# Substitutions in a minibinder against a Psychrobacter glutaredoxin family protein

The target was a glutaredoxin family protein from Psychrobacter.

Target sequence: MHNDNNIEVLRARVIAASPNLNTTENSNQWWLLGTSGCHLCDIAEQIITQFQAVQPISYQYVDIADFDETLMMEFATTIPVILTPSKRLDYPFSVMDLQQLLAHN

Starting binder sequence: NMEKEEIKERIKELIREFEELVDKGMEEAESRIKYLKELLKNIESISIEELEEAARKAKKMLTAYEKIFEEMMEEKKKNQ

The two are predicted to dock like this:
Amino acid sequence: MHNDNNIEVLRARVIAASPNLNTTENSNQWWLLGTSGCHLCDIAEQIITQFQAVQPISYQYVDIADFDETLMMEFATTIPVILTPSKRLDYPFSVMDLQQLLAHN
Amino acid sequence: NMEKEEIKERIKELIREFEELVDKGMEEAESRIKYLKELLKNIESISIEELEEAARKAKKMLTAYEKIFEEMMEEKKKNQ
């Protein structure tokens, strides 16, 4: 099973479930999947913000409460999750894990 | 603000339902309770539109947690 094929399908499902998601061509965007009332999601944003101080990455916050129920249930107990165009990284993660994620893009 | 009083009661009900899940062992719901209680504490400074959206999203998450919890209990029974 190839991880890249699974991520492409997953990203397509997220796009379909998130009509306000910005998919501009100039973005090597990471998506942070989370929701309000998720303490670890707040921590993940802080970690990404720290990383942004030293690496020029951009990300979008994607609220899983906007998804259909089936897709939402896939993430409800695993958020926060970072999706890149090719990789998935589930919490816990550190700034060092984000550097490794970016290096293997 | 009669509209805020209606949302306040919806949020209180959501808190009670999440508390039931925590009592049954679903610890993931604890941060949801804390978040909703913070909304109630600050309700006068939060717009009606934001409160409506928060309540709607919390209900969707509650439904998801209830189904996940039922699946967890079903799996536990099979392992007894």
């Amino acid at each position: 099973m190839h991880n890249d094929n699974n991520i492409e399908v997953l990203r397509a499902r997220v796009i379909a479930a998130s009509p306000n998601l910005n998919t501009t061509e100039n973005s090597n965007q990471w998506w942070l999947l989370g929701t309000s009332g998720c303490h670890l999601c707040d921590i993940a944003e802080q970690i990404i913000t720290q990383f942004q101080a030293v690496q020029p990455i951009s990300y979008q916050y994607v609220d899983i409460a906007d998804f259909d129920e089936t897709l939402m249930m896939e993430f409800a107990t695993t958020i926060p999750v970072i999706l890149t165009p090719s990789k998935r990284l589930d919490y816990p993660f550190s700034v060092m894990d984000l550097q490794q994620l970016l290096a293997h893009n | 603000n009669m509209e805020k009083e209606e949302i306040k009661e919806r949020i209180k009900e959501l808190i009670r339902e999440f508390e039931e899940l925590v009592d049954k062992g679903m610890e993931e719901a604890e941060s949801r309770i804390k978040y909703l209680k913070e909304l109630l504490k600050n309700i006068e400074s939060i717009s009606i539109e934001e409160l409506e959206e928060a309540a709607r999203k919390a209900k969707k998450m509650l439904t998801a947690y209830e189904k996940i919890f039922e699946e967890m209990m079903e799996e536990k029974k099979k392992n007894q």

All structures and binding outcomes described here were computed, and none was measured.

## Candidate 1: E71A

In the starting design, which served as the first reference, binder Glu71 on helix 3 only grazed target Met73. E71A was predicted to have essentially no effect on binding. Ala71 made no lasting target contact, and binder Lys60 stopped resting against target Ala65. The glutamate apparently contributed little, and the reference was kept.

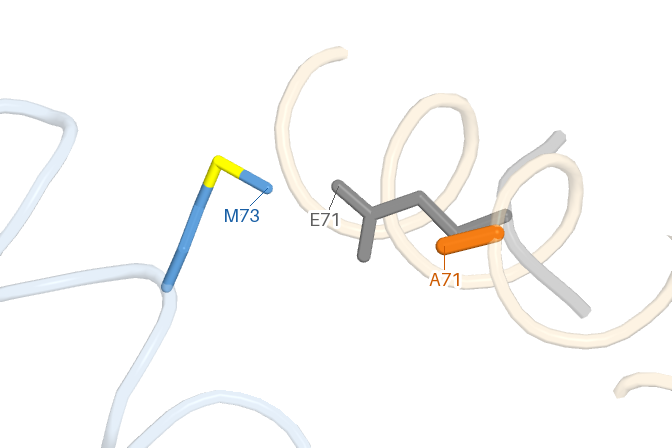
E71A near target Met73, with the old side chain in gray, the new one in orange and target residues in blue. Each close-up shows one of several predicted models, with close polar atoms joined by dashes; the discussion ignores those that don't recur across predictions.

## Candidate 2: Y35L and R56E

Binder Tyr35 on helix 2 lay against target loop residues Ser36 and Gly37, while binder Arg56 on helix 3 formed a salt bridge with target Asp66. With Y35L and R56E, predicted affinity fell far below that of the reference. No reliable binding arrangement emerged. Leucine lacks a flat ring to cover the loop, and glutamate could repel Asp66, so either substitution may have been responsible.

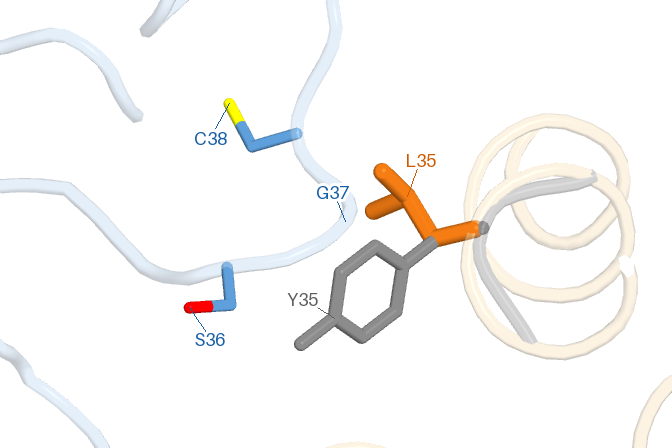
Y35L overlaid on the reference pose, with target Ser36, Gly37 and Cys38.

## Candidate 3: M61Y and K67Y

On helix 3, binder Met61 touched target Ile64, Met72 and Ala76, and binder Lys67 lay along target Met73 and Glu69, forming a salt bridge with the latter. The M61Y/K67Y variant was predicted to be much less able to bind the target. Its placement was too uncertain to assign contacts. Losing the lysine's charge or bringing a hydroxyl into a nonpolar patch could each have been costly.

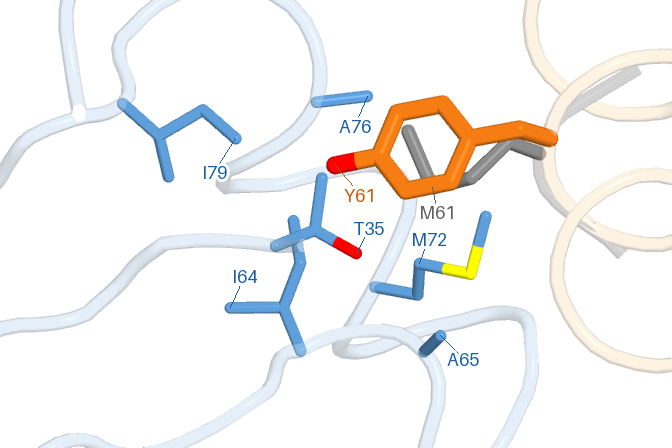
M61Y with target Thr35, Ile64, Ala65, Met72, Ala76 and Ile79.

## Candidate 4: Y35R and K67A

Y35R replaced the binder ring covering target Ser36 and Gly37, and K67A shortened the binder side chain that reached target Glu69 and Met73. What followed for modelled binding was severe impairment. The complex had no dependable geometry. Removing both a ring contact and a salt bridge plausibly loosened both interface helices, though their shares could not be separated.

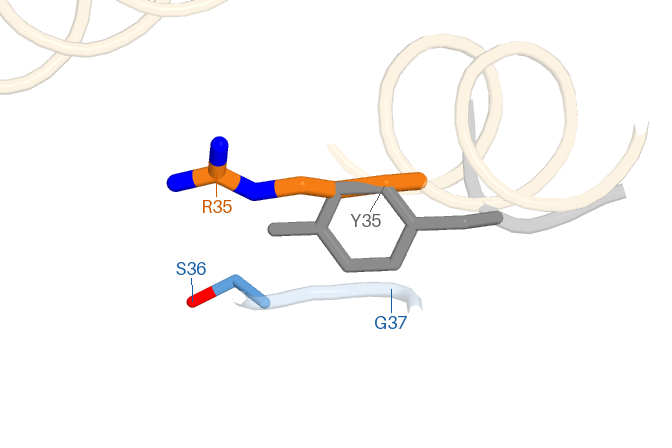
Y35R beside target Ser36 and Gly37.

## Candidate 5: K57E and K67M

Binder Lys57 on helix 3 formed a salt bridge with target Asp63 and touched target Ala65, while binder Lys67 paired with target Glu69. Together, K57E and K67M were predicted to weaken binding greatly. The binder could not be placed with confidence. Methionine offers a long chain without the charge, and glutamate reverses the charge, so the pair probably suited this acidic target surface poorly.

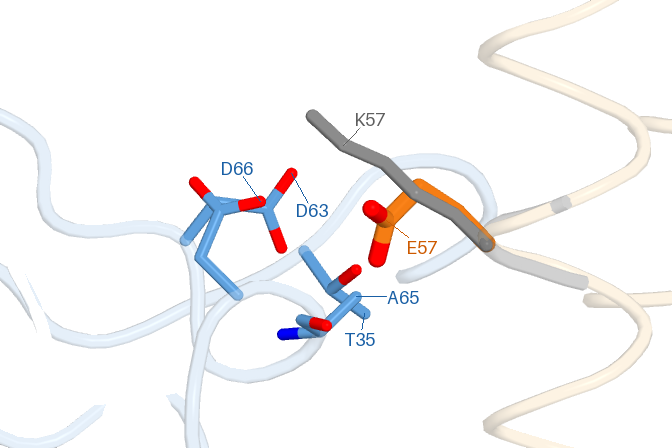
K57E superimposed on the reference pose, with target Thr35, Asp63, Ala65 and Asp66.

## Candidate 6: M61V

Binder Met61 reached into the nonpolar patch formed by target Ile64, Met72 and Ala76. With M61V alone, computed affinity decreased relative to the reference. Val61 kept only a glancing contact with Met72. Valine is hydrophobic too, so the likely problem was that it was too short to fill the space.

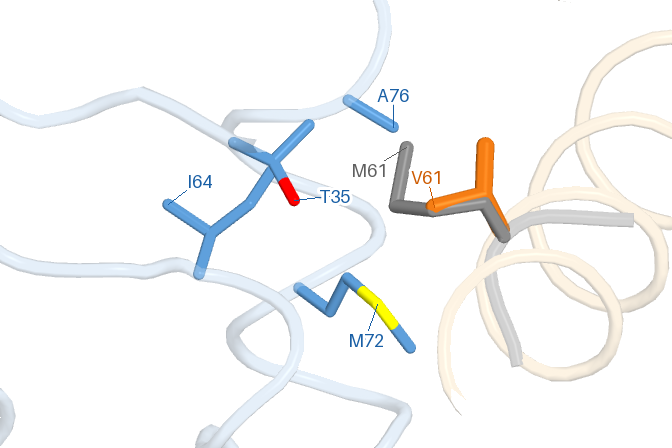
M61V with target Thr35, Ile64, Met72 and Ala76.

## Candidate 7: Y35Q and A64F

Binder Tyr35 covered target Ser36 and Gly37, and the small binder Ala64 on helix 3 sat against target Met72. The Y35Q/A64F variant was expected to leave the binder far less able to engage the target. No trustworthy pose was obtained. Phenylalanine may have crowded a close approach to Met72, but the loss of the tyrosine ring was an equally possible cause.

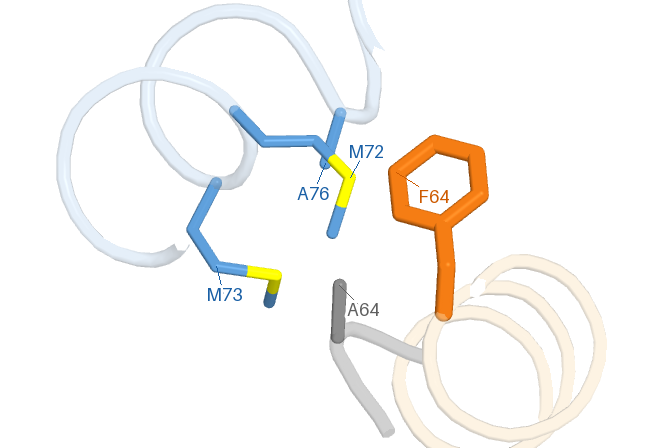
A64F with target Met72, Met73 and Ala76.

## Candidate 8: K60F and A64L

Binder Lys60 on helix 3 hydrogen-bonded to the backbone of target Ala65 and Phe67 and lay against Ala65 and Met72. Binder Ala64 also touched Met72. The binder was changed by K60F and A64L, and the predicted consequence was a large impairment. The binding mode was unresolved. A phenylalanine side chain cannot donate those hydrogen bonds, and two bulky residues a turn apart may have been hard to accommodate.

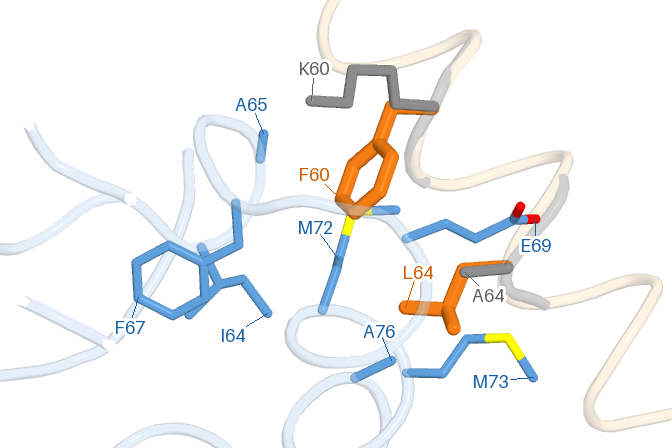
K60F and A64L laid over the reference pose, with target Ile64, Ala65, Phe67, Glu69, Met72, Met73 and Ala76.

## Candidate 9: A64I and K67N

Binder Ala64 contacted target Met72, and binder Lys67 contacted target Glu69 and Met73. A64I with K67N weakened predicted binding. Ile64 spread across target Glu69, Met72 and Met73, while Asn67 kept Met73 but gave up the salt bridge. Binder Met61 also lost target Ile64 and Ala76, and binder Tyr65 lost Ala76. These losses may have outweighed the isoleucine's wider reach, and the starting design remained the reference.

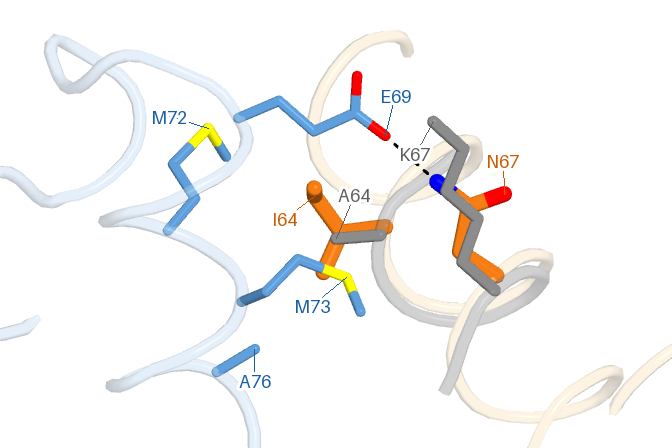
A64I and K67N with target Glu69, Met72, Met73 and Ala76.

## Candidate 10: A64V

Binder Ala64 presented just a methyl group to target Met72. With A64V, predicted affinity increased relative to the reference. Val64 touched both target Met72 and Met73, although binder Lys60 lost its packing against target Ala65, and binder Met61 and Tyr65 drew back from target Ala76. A modest gain in nonpolar bulk seemed to suit the neighbouring methionines. This candidate became the reference.

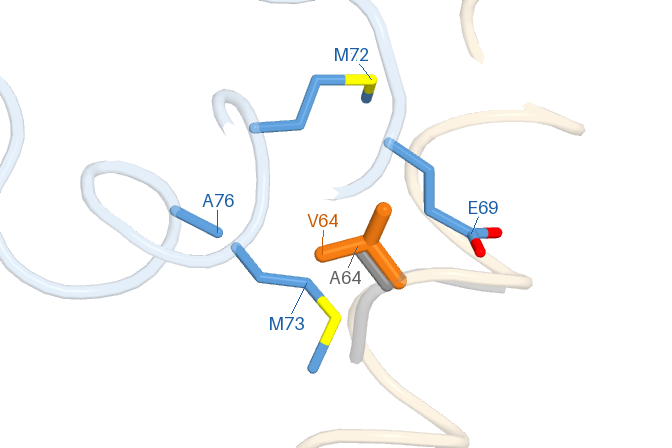
A64V with target Glu69, Met72, Met73 and Ala76.

## Candidate 11: L62V and Y65F

On helix 3, binder Leu62 had no persistent target contact, and binder Tyr65 now only brushed target Ala76. The L62V/Y65F variant was predicted to be better able to bind the target. Val62 stayed out of contact, while Phe65 settled against Ala76. On helix 2, binder Glu28 gained target Thr77, and binder Arg32 moved its hydrogen bond from the backbone of target Ser36 to that of Gly37 and touched Cys38.

Removing the hydroxyl may have let the ring sit closer to a nonpolar surface, but an indirect effect of Val62 was not excluded. Both substitutions were carried into the new reference.

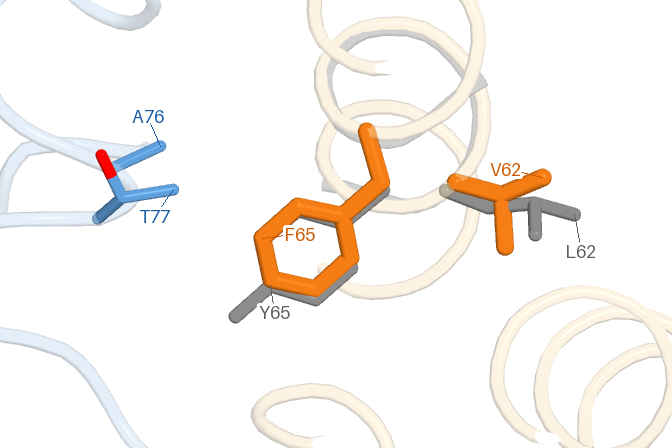
Y65F and L62V with target Ala76 and Thr77.

## Candidate 12: E28M and S31Q

On helix 2, binder Glu28 rested against target Thr77, and binder Ser31 hydrogen-bonded to the backbone of target Gly37. The binder was changed by E28M and S31Q, and computed binding was impaired. Met28 retained Thr77, but Gln31 leaned on target His39 without the Gly37 bond. Binder Arg32 lost target Cys38 and its backbone-to-backbone bond with Gly37, and binder Phe65 lost target Ala76. The longer glutamine may have held the helix away from the loop, though it was not tested alone.

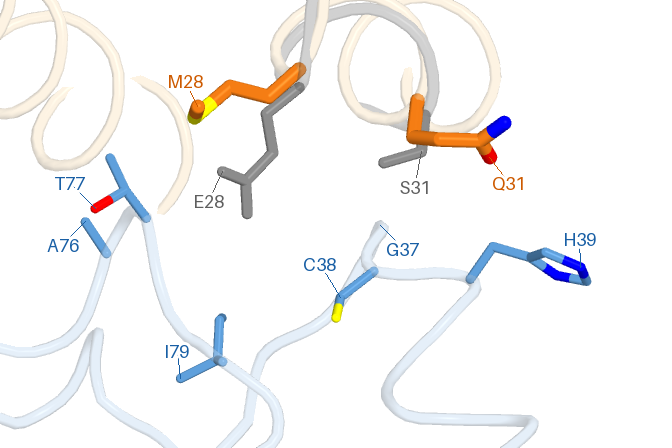
S31Q and E28M with target Gly37, Cys38, His39, Ala76, Thr77 and Ile79.

## Candidate 13: T63H and I68S

On helix 3, binder Thr63 skimmed target Glu69, and binder Ile68 lay against target Met73. T63H with I68S was predicted to weaken binding. His63 touched and hydrogen-bonded to Glu69, but binder Val64 lost contact with that residue, and Ser68 scarcely reached target Met73 or Thr77. The new polar bond probably failed to make up for the lost hydrophobic cover.

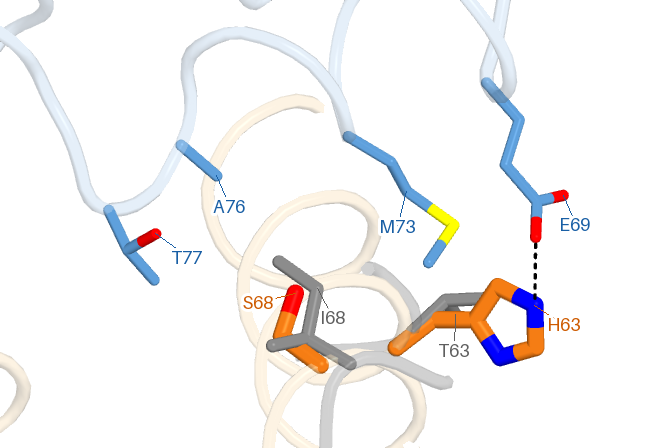
I68S and T63H with target Glu69, Met73, Ala76 and Thr77.

## Candidate 14: R32E and Y35K

Binder Arg32 hydrogen-bonded to the backbone of target Gly37 and lay against Gly37 and Cys38, next to binder Tyr35 on target Ser36 and Gly37. With R32E and Y35K, modelled affinity dropped far below that of the reference. No convincing complex resulted. Glutamate cannot replace arginine as a hydrogen-bond donor, and lysine has no ring, so helix 2 probably lost much of its hold on the loop.

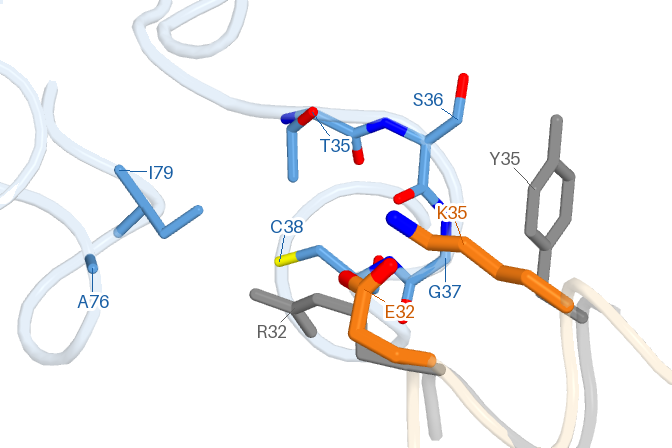
R32E and Y35K placed on the reference pose, with target Thr35, Ser36, Gly37, Cys38, Ala76 and Ile79.

## Candidate 15: E28D and R32E

Binder Glu28 touched target Thr77, and binder Arg32 engaged target Gly37 and Cys38. The E28D/R32E variant was expected to be much less able to bind the target. The shorter Asp28 hardly reached Thr77. Glu32 stayed against Gly37 and kept the backbone-to-backbone bond, but lost the side-chain bond and the Cys38 contact. Binder Arg56 regained a salt bridge with target Asp66, which apparently could not compensate. With Tyr35 intact here, the result suggested a role for Arg32, although E28D may have contributed.

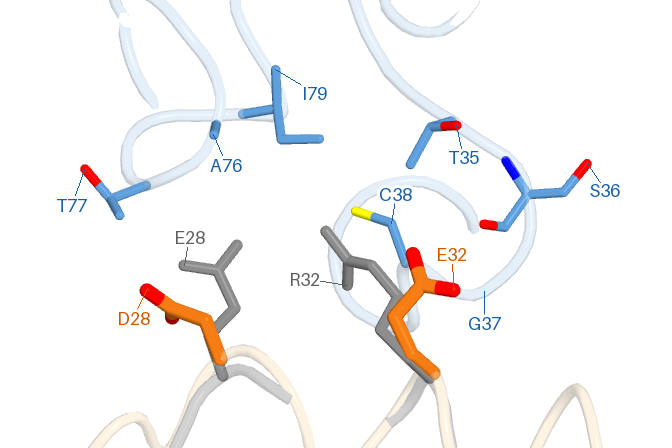
R32E and E28D with target Thr35, Ser36, Gly37, Cys38, Ala76, Thr77 and Ile79.

## Candidate 16: I68W

Binder Ile68 sat against target Met73. The binder was changed by I68W alone, and what followed for predicted binding was impairment. Trp68 contacted target Thr77 in place of Met73. Taken with the serine variant, this suggested that the position needed a side chain shaped to meet the methionine, and that extra hydrophobic bulk was no substitute.

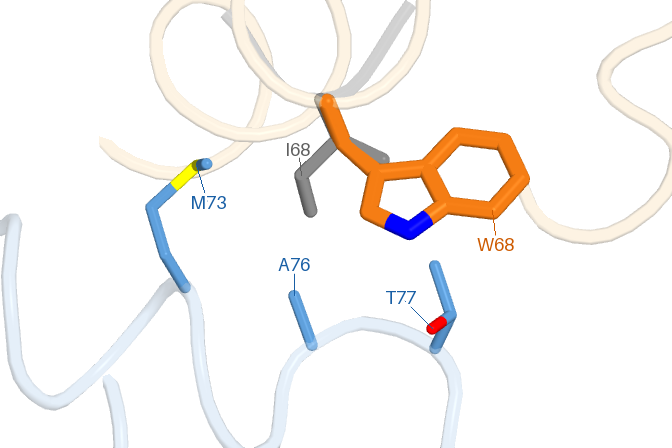
I68W with target Met73, Ala76 and Thr77.

## Candidate 17: S31D and M61F

Binder Ser31 hydrogen-bonded to the backbone of target Gly37, and binder Met61 touched target Ile64 and Met72. S31D with M61F improved predicted binding. Asp31 bonded to the backbone of target His39, and Phe61 kept the methionine's partners while adding target Thr35. Binder Lys57 gained a salt bridge with target Asp66, and binder Thr63 closed on target Glu69. Binder Arg32 recovered its bond to the target Ser36 backbone, giving up its packing against Gly37 and Cys38 and its backbone-to-backbone bond.

Aspartate is well suited to accepting a backbone amide hydrogen, and phenylalanine plausibly filled the patch without tyrosine's hydroxyl. Neither could be credited alone, and both entered the new reference.

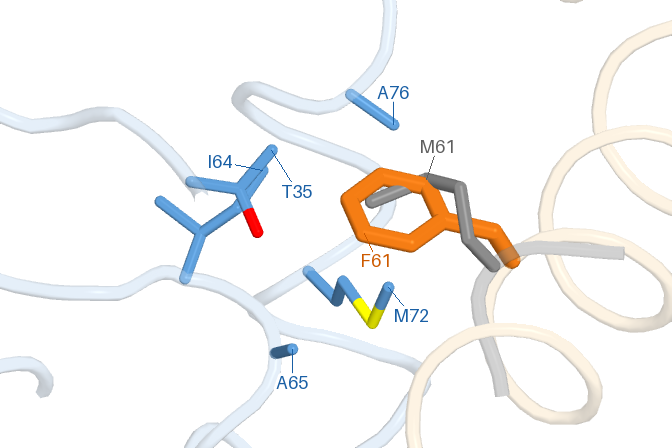
M61F with target Thr35, Ile64, Ala65, Met72 and Ala76.

## Candidate 18: E9K and K34N

Neither binder Glu9 on helix 1 nor binder Lys34 on helix 2 made a sustained target contact. With E9K and K34N, computed affinity roughly matched that of the reference. The new residues also stayed clear of the target, which probably explained the tolerance for altered charge. Neither substitution was retained.

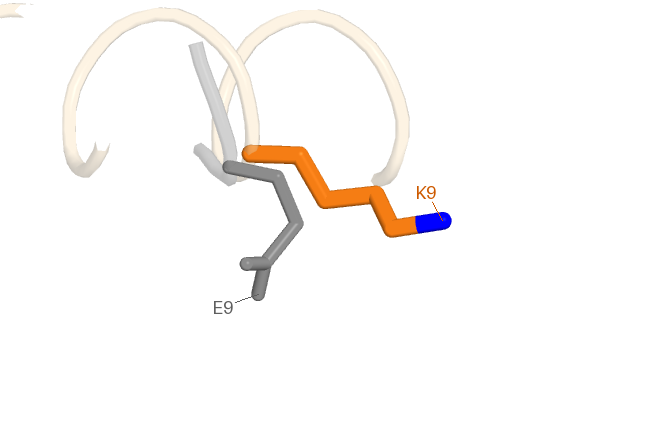
E9K on the binder, with no target residue close enough to be drawn.

## Candidate 19: T63S

Binder Thr63 rested against target Glu69. The T63S variant was predicted to be about as able to bind the target as the reference. Ser63 hydrogen-bonded to Glu69 in place of the packing contact, apparently an even trade. The reference was unchanged.

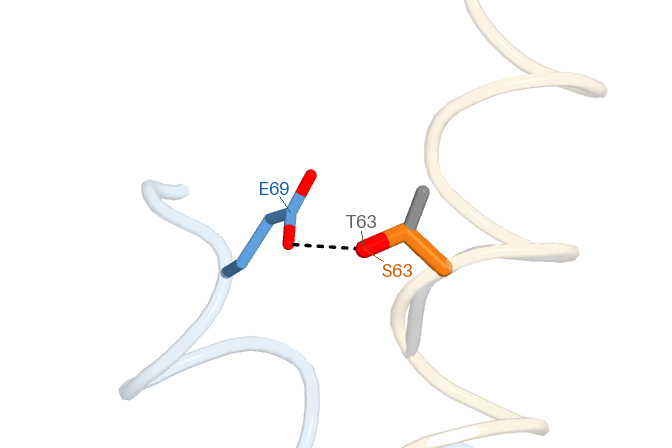
T63S beside target Glu69.

## The final design and what the target favored

Candidate 17 was the best design overall, carrying S31D, M61F, L62V, A64V and Y65F. It was predicted to bind far better than the starting design, with a confidently modelled interface.

Final binder sequence: NMEKEEIKERIKELIREFEELVDKGMEEAEDRIKYLKELLKNIESISIEELEEAARKAKKFVTVFEKIFEEMMEEKKKNQ

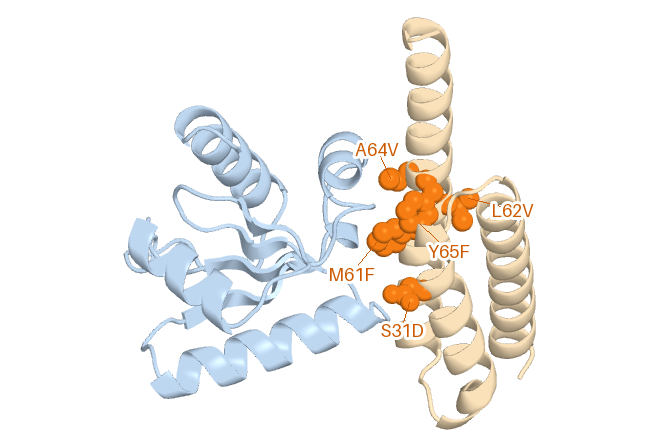
The whole final complex, with the target in pale blue, the binder in pale orange and the side chains that differ from the start as orange spheres.

On helix 3, the predictions favored nonpolar side chains of well-matched size. Binder Phe61 covered target Thr35, Ile64 and Met72, Val64 met target Met72 and Met73, Phe65 lay against target Ala76, and Ile68 touched target Met73 and Thr77. Single substitutions supported valine over alanine at binder position 64, and argued against valine at 61 and tryptophan at 68. Residues larger than valine at 64 fared poorly, but were tried only in pairs.

Around this patch, the predictions favored positive charge. Binder Lys57 paired with target Asp63 and Asp66, Lys67 paired with target Glu69, and Lys60 bonded to the backbone of target Ala65 and Phe67. On helix 2, they favored groups that complement the target's Ser36 to His39 backbone: a short acceptor in binder Asp31, a long donor in Arg32 and a flat ring in Tyr35, with Glu28 reaching target Thr77.

Binder positions 9, 34 and 71 tolerated the changes tried, and 63 accepted serine or threonine. The main things the predictions argued against were acidic residues facing the target's aspartates, and the loss of binder Arg32, Tyr35 or the interface lysines, although that evidence came entirely from paired substitutions.